# A nanobody against arsenate reductase

The nanobody covered a surface of a Pseudomonadota arsenate reductase made of a helix, the loop after it and an adjoining strand. Charged and nonpolar side chains lay there beside backbone groups available for hydrogen bonding.

Target sequence: MDKMLTIYGIKNCNTMKKAMVWLDQHNVAYDFHDYKKLNISEETLREWAGQVDWTVLLNKAGTTFRRLPQEDKEELTQEKAISLMEQHPSLIKRPVVAQGGKILSIGFKEEEYKKLF

Starting nanobody: EVQLVESGGGLVQPGGSLRLSCAASGFPVELRMMSWVRQAPGKGLEWIGRIAPMGITKYNPSLESLVTISRDNSKNTLYLQMNSLRAEDTATYYCARQAATGGRLRYDYGLDVWGQGTTVTVSS

The predicted pose of the binder on its target:
């Protein structure tokens, strides 16, 4: 009995679109966890931070991070980052692909997806 | 509770058209890959096609010119448009949700939630 494959992210993101289109075209069935519809719990983020360094999860490149108060951007810790990502899911790198809670991939690289699926 | 309910079946004349609906509850329909399947009286299941979360569709090649799958996310509803109907299209039509297993799917199984079906009869 296979565990559920979930892709996490925000639908209106070019990288998300590329990943999901790739999965769709290759007939890989997944559950889409849209942060905008479903949010994400601190429990899930903490579970992920136990698998990868939290700095890998944090998206510093977008406008959401740039708009944060300066004190929030400085001296980040795991707990501070988890809180920020739960409050602002756009701060979470995307896609995150997990199966049964185990992270398989962060971001989209076609060659990586070819090996995974 | 996850549930799928089909509607819109009935009697239609040969050459006619019909649109079936599939109302989903318990999950957003656009977050899962969804299929239409039919079963003619006394026959096995025949996969019609599917729609993925990004809206990409694939169809059974034998039916591709006759059917269109679409979705209205605001109503959480899946549709099957059928055109140029023939007597052999008489069947019970089901919508179903694909299990999110992560493996490459075969079109004839892997469906984990089914509706009860709606019957289409094509007859003069």
């Amino acid at each position: 009995m296979d565990k559920m494959l979930t892709i996490y992210g925000i639908k209106n993101c070019n990288t998300m679109k590329k990943a999901m289109v790739w999965l769709d075209q290759h007939n890989v069935a997944y559950d889409f966890h849209d942060y905008k519809k479903l949010n994400i719990s601190e429990e899930t983020l903490r579970e992920w931070a136990g698998q990868v360094d939290w700095t890998v999860l944090l998206n510093k490149a977008g406008t959401t991070f740039r708009r944060l108060p300066q004190e929030d951007k400085e001296e980040l810790t795991q707990e501070k980052a988890i809180s920020l990502m739960e409050q602002h899911p756009s701060l979470i790198k995307r896609p995150v692909v997990a199966q049964g809670g185990k992270i398989l991939s962060i971001g989209f690289k076609e060659e990586e997806y070819k090996k995974l699926f | 509770e996850v549930q799928l309910v089909e509607s819109g079946g009935g009697l239609v004349q040969p050459g006619g058209s019909l649109r079936l609906s599939c109302a989903a509850s318990g999950f957003p329909v656009e977050l899962r890959m969804m299929s239409w399947v039919r079963q003619a009286p006394g026959k096995g299941l025949e996969w019609i096609g599917r729609i993925a979360p990004m809206g990409i569709t694939k169809y059974n090649p034998s039916l591709e010119s006759l059917v269109t799958i679409s979705r209205d996310n605001s109503k959480n509803t899946l549709y099957l448009q059928m055109n140029s109907l023939r007597a052999e299209d008489t069947a019970t039509y089901y919508c179903a949700r694909q299990a999110a297993t992560g493996g490459r799917l075969r079109y004839d199984y892997g469906l984990d939630v089914w509706g009860q079906g709606t019957t289409v009869t094509v007859s003069s």

All structures and outcomes in this ranked series were computed, and none was measured. Numbering runs sequentially along each chain, without an antibody scheme.

Initially, the binder's CDR1 met target D31, F32, K37 and L38, CDR2 lay along the helix from K17 to Q25, and CDR3 reached the region around A29 and both chain ends. Every replacement below was made in the binder.

## Around target A29 and Y30

For P53->L + G102->F, the predicted interface was far worse than that of the start. No reliable pose emerged. Binder P53 had rested on target Y30, and G102 had shared a backbone hydrogen bond with target A29, so added bulk may have crowded either site.

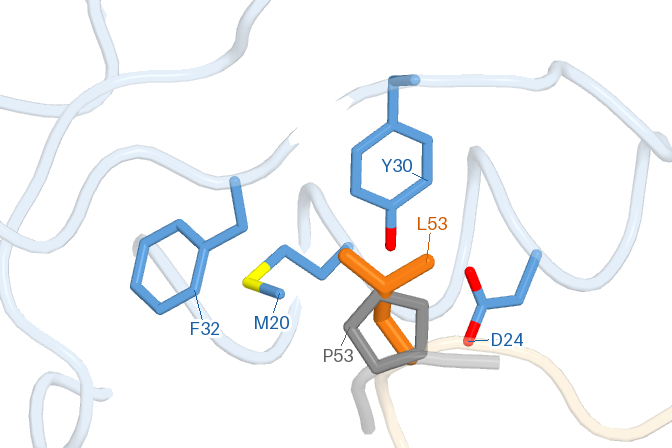
P53->L near target M20, D24, Y30 and F32, with the old side chain gray, the new one orange and target residues blue. In every panel, a dashed line is a polar contact in that particular model; the text goes by what most predictions agree on, which may be fewer bonds.

On computation, P53->N + T101->Y looked like a downgrade. Binder N53 added hydrogen bonds to target D24 and Y30, but Y101 lost threonine's contact with target D2 and its backbone bond to Q99. The new bonds apparently did not make up for the other changes.

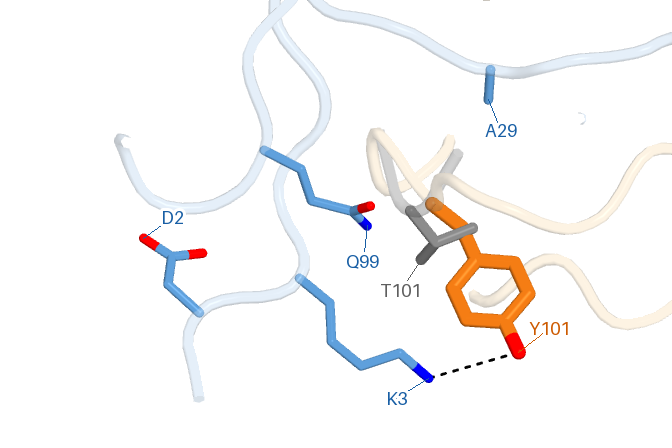
T101->Y beside target D2, K3, A29 and Q99.

Grafting Q98->L + R106->D onto the start improved its predicted grip, giving a new running best. Binder L98 settled against target A29, which glutamine had only grazed, and binder M33 gained packing nearby, though R32 lost its salt bridge to target D31. Position 106 made no lasting contact in either form, so nonpolar packing or altered charge could have contributed.

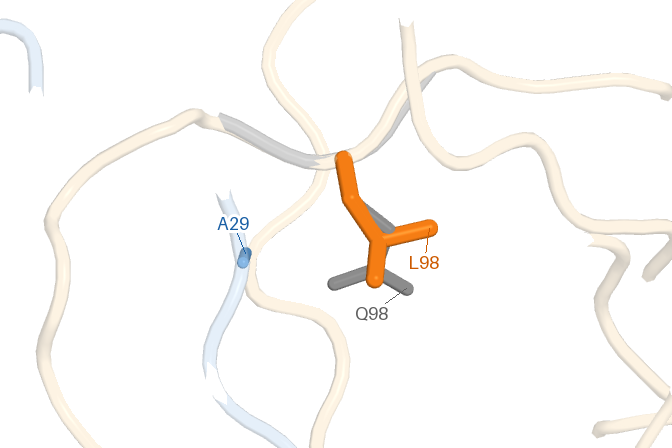
Q98->L beside target A29.

With P53->V + A100->V, the modelled interface fell far below the running best. Binder V53 still touched target Y30 and F32, but V100 lacked alanine's backbone hydrogen bond with target L5 and its contact with D31. Valine branches close to the main chain, which may have obstructed backbone pairing.

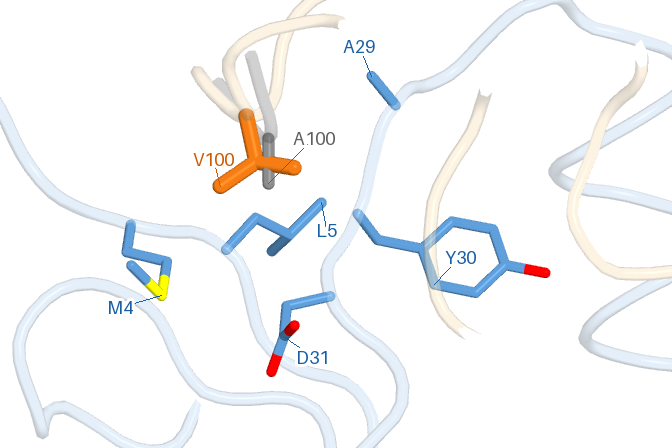
A100->V among target M4, L5, A29, Y30 and D31.

## The flanks at target F32 and N27

In silico, P28->F + L31->T looked like a wash, and was not kept. Binder position 28 shifted its packing from target K37 to L38, while T31 gave up L38 but retained the backbone bond with target F32. The exchanges may have balanced.

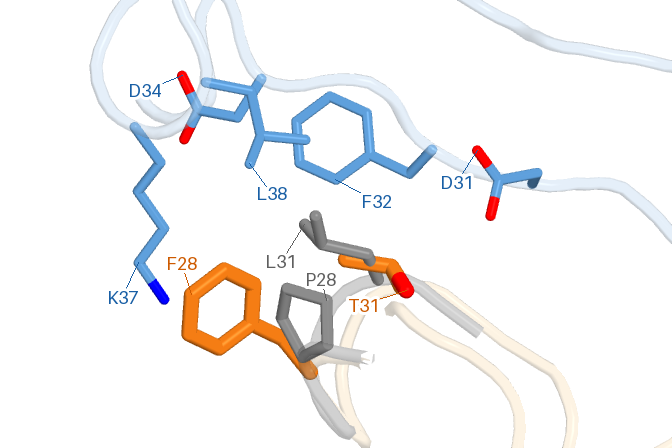
P28->F and L31->T near target F32, K37 and L38.

Adding R50->H + G103->W left the expected grip about unchanged, and the running best stood. Binder H50 lost arginine's hydrogen bonds to target D24 and N27, while W103 only skimmed the target loop around N27. The contacts did not explain why these losses cost so little.

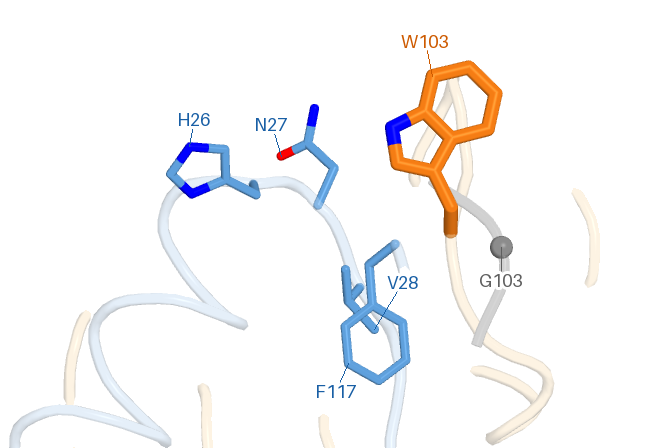
G103->W near target H26, N27, V28 and F117.

The interface predicted for L31->N + L98->Q was better, and this candidate became the running best. Binder N31 kept the backbone pairing with target F32 and added a side-chain hydrogen bond to that residue's backbone, a role well suited to a short amide. Salt bridges formed from binder E30 to target K11 and from binder R32 to target D31. These gains may have outweighed the reduced contact of the restored Q98 with target A29. Binder D106 remained.

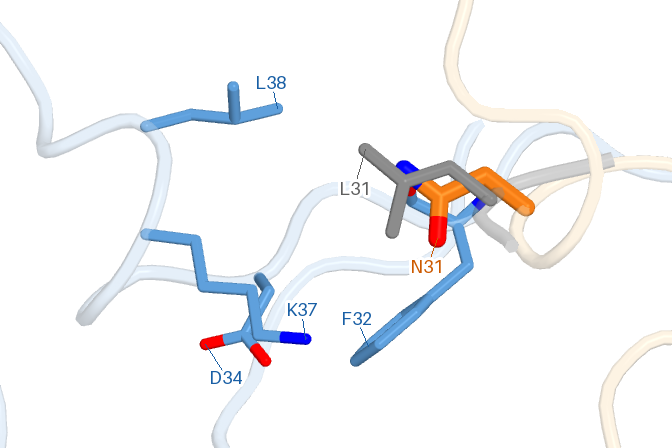
L31->N near target F32, D34, K37 and L38.

## The helix around target D24 and its adjoining loop

When modelled, M54->W + T101->N looked like a large downgrade. Binder M54 had spanned target K17, M20, V21 and D24, whereas tryptophan kept only K17 and M20. A rigid ring may have followed the helix less well than a flexible chain, although N101 also lost contact with target D2.

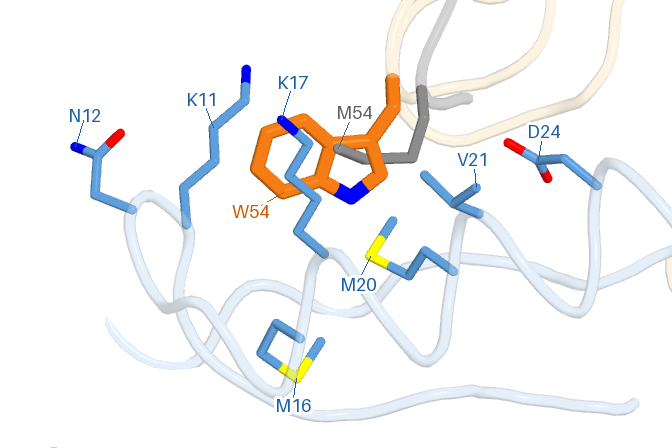
M54->W beside target K17, M20, V21 and D24.

Introducing A52->G + P53->N loosened the predicted grip. Without alanine's methyl group, binder position 52 scarcely reached target D24. Binder N53 stayed on target Y30 and gained a backbone bond to D24, but adding glycine while removing proline may have made CDR2 too flexible.

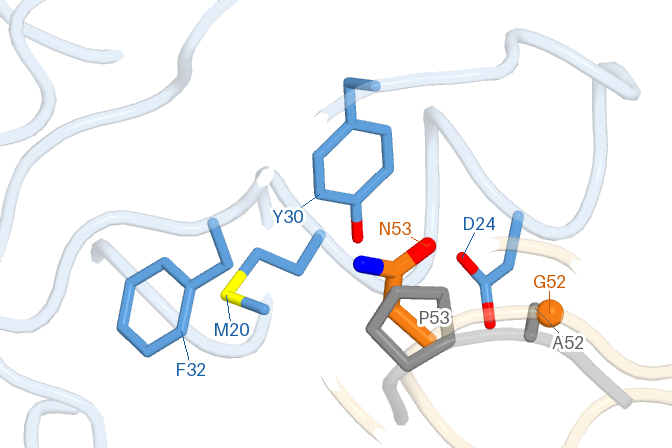
A52->G and P53->N near target M20, D24, Y30 and F32.

For M54->E + T101->Y, the computed interface was far worse than that of the running best. The model offered no dependable pose. Glutamate would have put a negative charge near target D24 and the nonpolar M20 and V21, a plausible penalty that could not be separated from the tyrosine's effect.

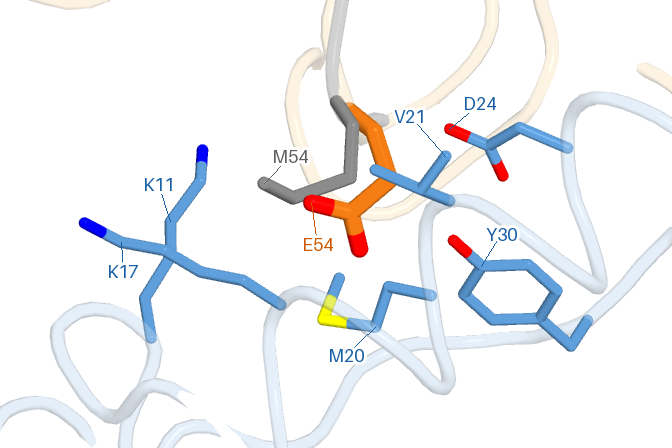
M54->E laid onto the earlier design's pose, near target K17, M20, V21 and D24.

Checked computationally, R104->Y + D108->P looked like an upgrade, and both replacements were carried forward. Binder R104 had touched target H26 and bonded to the backbone of F117; tyrosine lay against target N27 instead. Binder R50 regained a hydrogen bond to target D24, and binder I56 regained contact with target V21. Position 108 had no stable contact before or after, so any help from proline was probably indirect, perhaps through stiffening CDR3.

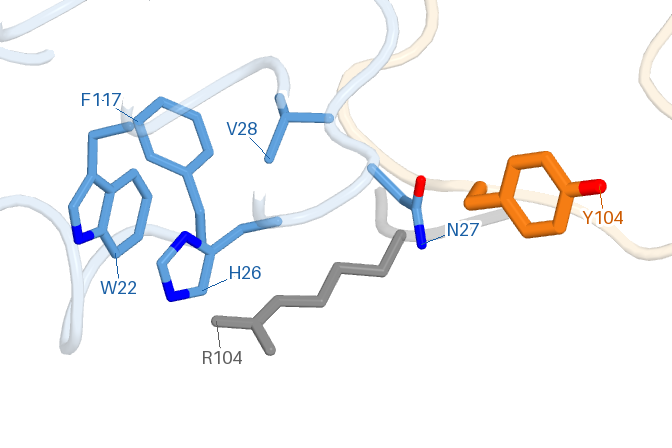
R104->Y near target H26, N27, V28 and F117.

Placing M54->G + Q98->Y on the new running best greatly weakened its expected grip. The binder could not be placed with confidence. Glycine removed the side chain that had covered the target helix, and tyrosine may have crowded target A29, where binder Q98 had by now come to rest.

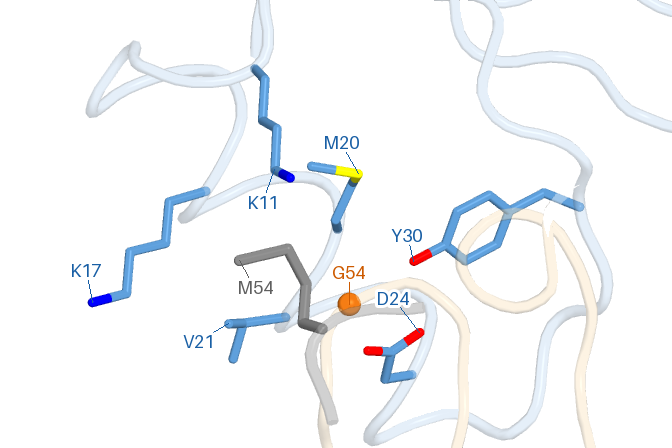
M54->G beside target K17, M20, V21 and D24.

The modelled interface of M33->L + A52->K ranked far below the running best. Again no trustworthy pose resulted. Binder M33 had contacted target N27, and binder A52 had sat against target D24. Lysine could in principle pair with that aspartate, but may have lacked the room.

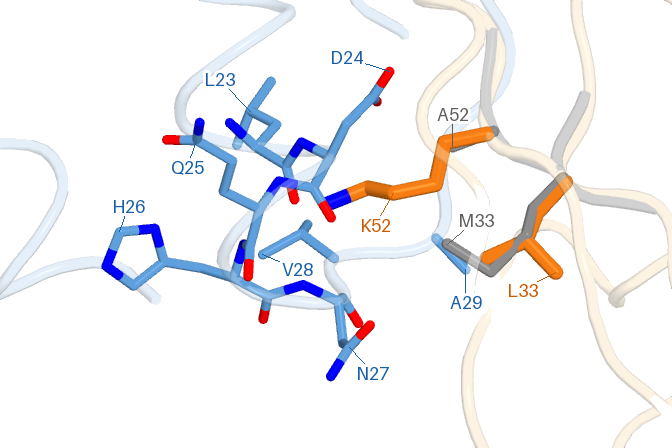
M33->L and A52->K laid onto the earlier design's pose, near target D24, N27 and A29.

By prediction, A52->L + Y104->W was a large downgrade. Both residues kept their target partners, D24 and N27 respectively, but binder R50 lost its bond to target D24 and binder I56 left target V21. The larger leucine may have pushed neighbouring CDR2 residues off the helix.

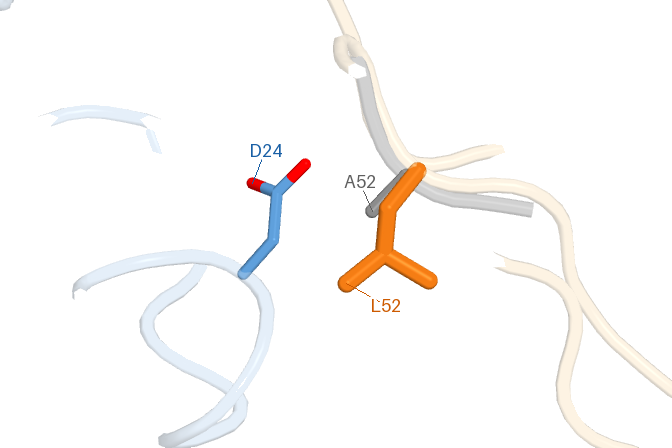
A52->L beside target D24.

## Across the target's N terminus, helix and strand

Grafting I56->H + T101->K onto the running best left its computed grip much the same, and neither replacement was retained. Binder H56 kept target Q25 but lost V21 and D24. Binder K101 gained a hydrogen bond to the backbone of target D2 while losing the bond to Q99, and binder Y107 bonded to target N27. Polar gains may have offset lost packing.

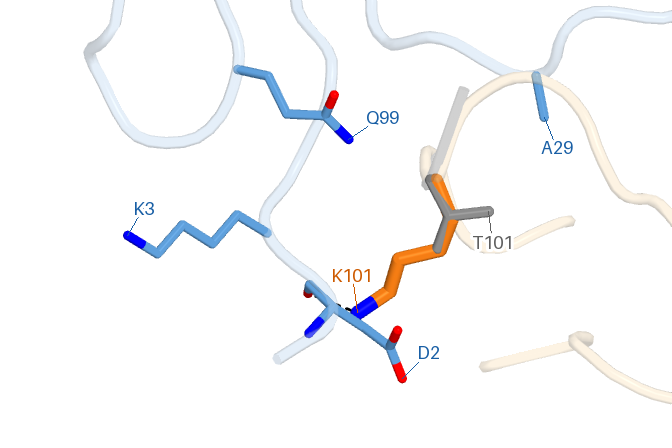
T101->K near target D2, K3, A29 and Q99.

With P53->H + M54->Y, the predicted interface was worse than that of the running best. Binder H53 formed hydrogen bonds with target D24 and Y30, while Y54 reached target K11. However, binder positions 54 and 56 both lost contact with target D24, suggesting that the added bonds did not compensate for an altered fit on the helix.

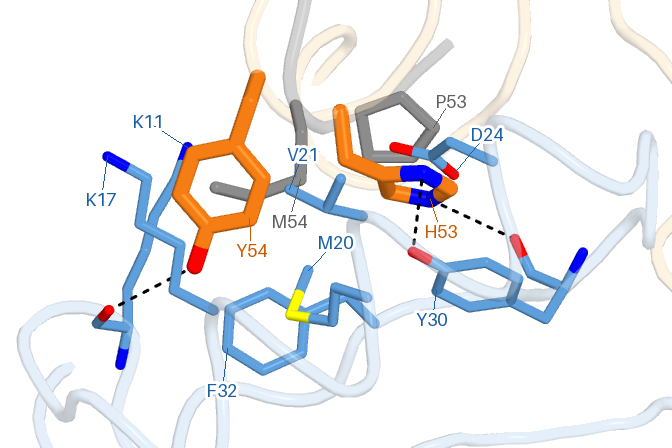
P53->H and M54->Y near target K11, M20, D24 and Y30.

In the model, A52->V + G102->Q looked like a severe downgrade. Binder V52 still met target D24, but R50 and I56 lost contacts with the helix, and Q102 lost glycine's backbone bond with target A29. Either site may have been too tight for a larger residue.

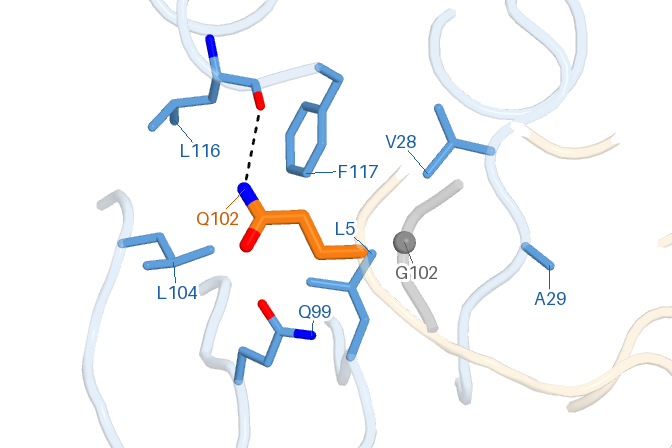
G102->Q near target L5, V28, A29 and Q99.

Adding N31->I + M33->Y loosened the expected grip. Isoleucine could not supply asparagine's side-chain bond to target F32. Binder Y33 bonded to target D24, but binder A52 lost its packing and M54 its backbone bond there, perhaps through competition for that residue. The salt bridge from binder E30 to target K11 also disappeared.

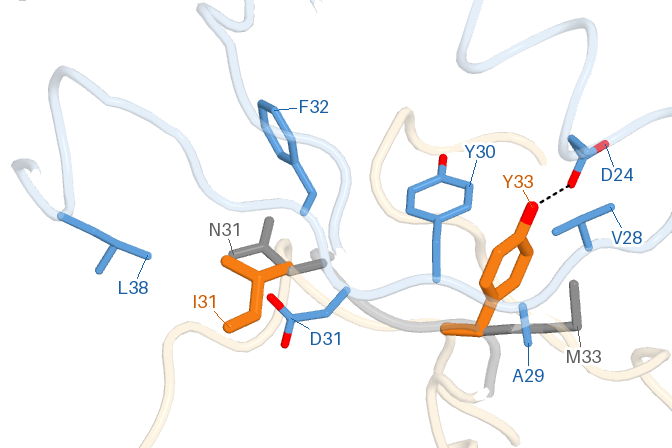
N31->I and M33->Y near target D24, A29, Y30 and F32.

## The whole interface

The best design overall carried L31->N + R104->Y + R106->D + D108->P. Its interface was confidently modelled and was predicted to be far better than that of the start.

Final nanobody: EVQLVESGGGLVQPGGSLRLSCAASGFPVENRMMSWVRQAPGKGLEWIGRIAPMGITKYNPSLESLVTISRDNSKNTLYLQMNSLRAEDTATYYCARQAATGGYLDYPYGLDVWGQGTTVTVSS

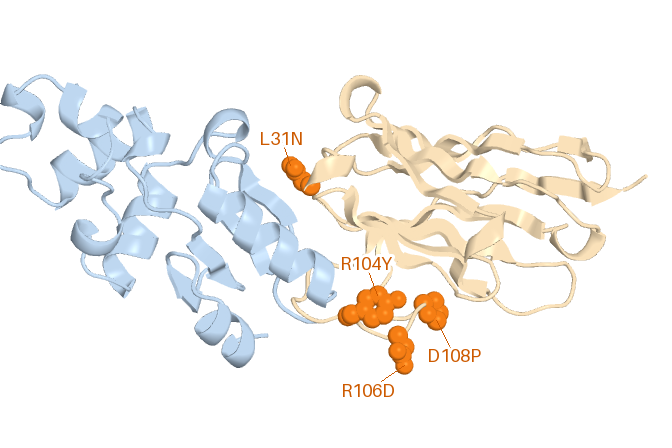
The final complex, with the target pale blue, the binder pale orange and side chains that differ from the start as orange spheres.

The predictions favored a binder that fitted closely on the helix and paired with the target's backbone. Because replacements came in pairs, the preferences at single positions remained inferences. In CDR2, they pointed to a small A52 against target D24, a rigid P53 against target Y30 and a flexible, nonpolar M54 across the helix. In CDR3, they favored compact A100 and G102, whose backbones bonded to target L5 and A29.

On the flanks, the favored combination placed an amide at binder position 31 against target F32, an aromatic ring at binder 104 against target N27, and complementary charges at binder E30 and R32. It also included D106 and P108, neither in steady contact with the target. Binder positions 28, 50, 56 and 103 appeared more tolerant. The predictions argued against added bulk at 52, 100 and 102, against glycine at 52 or 54, and against trading the fit of P53 and M54 for extra hydrogen bonds.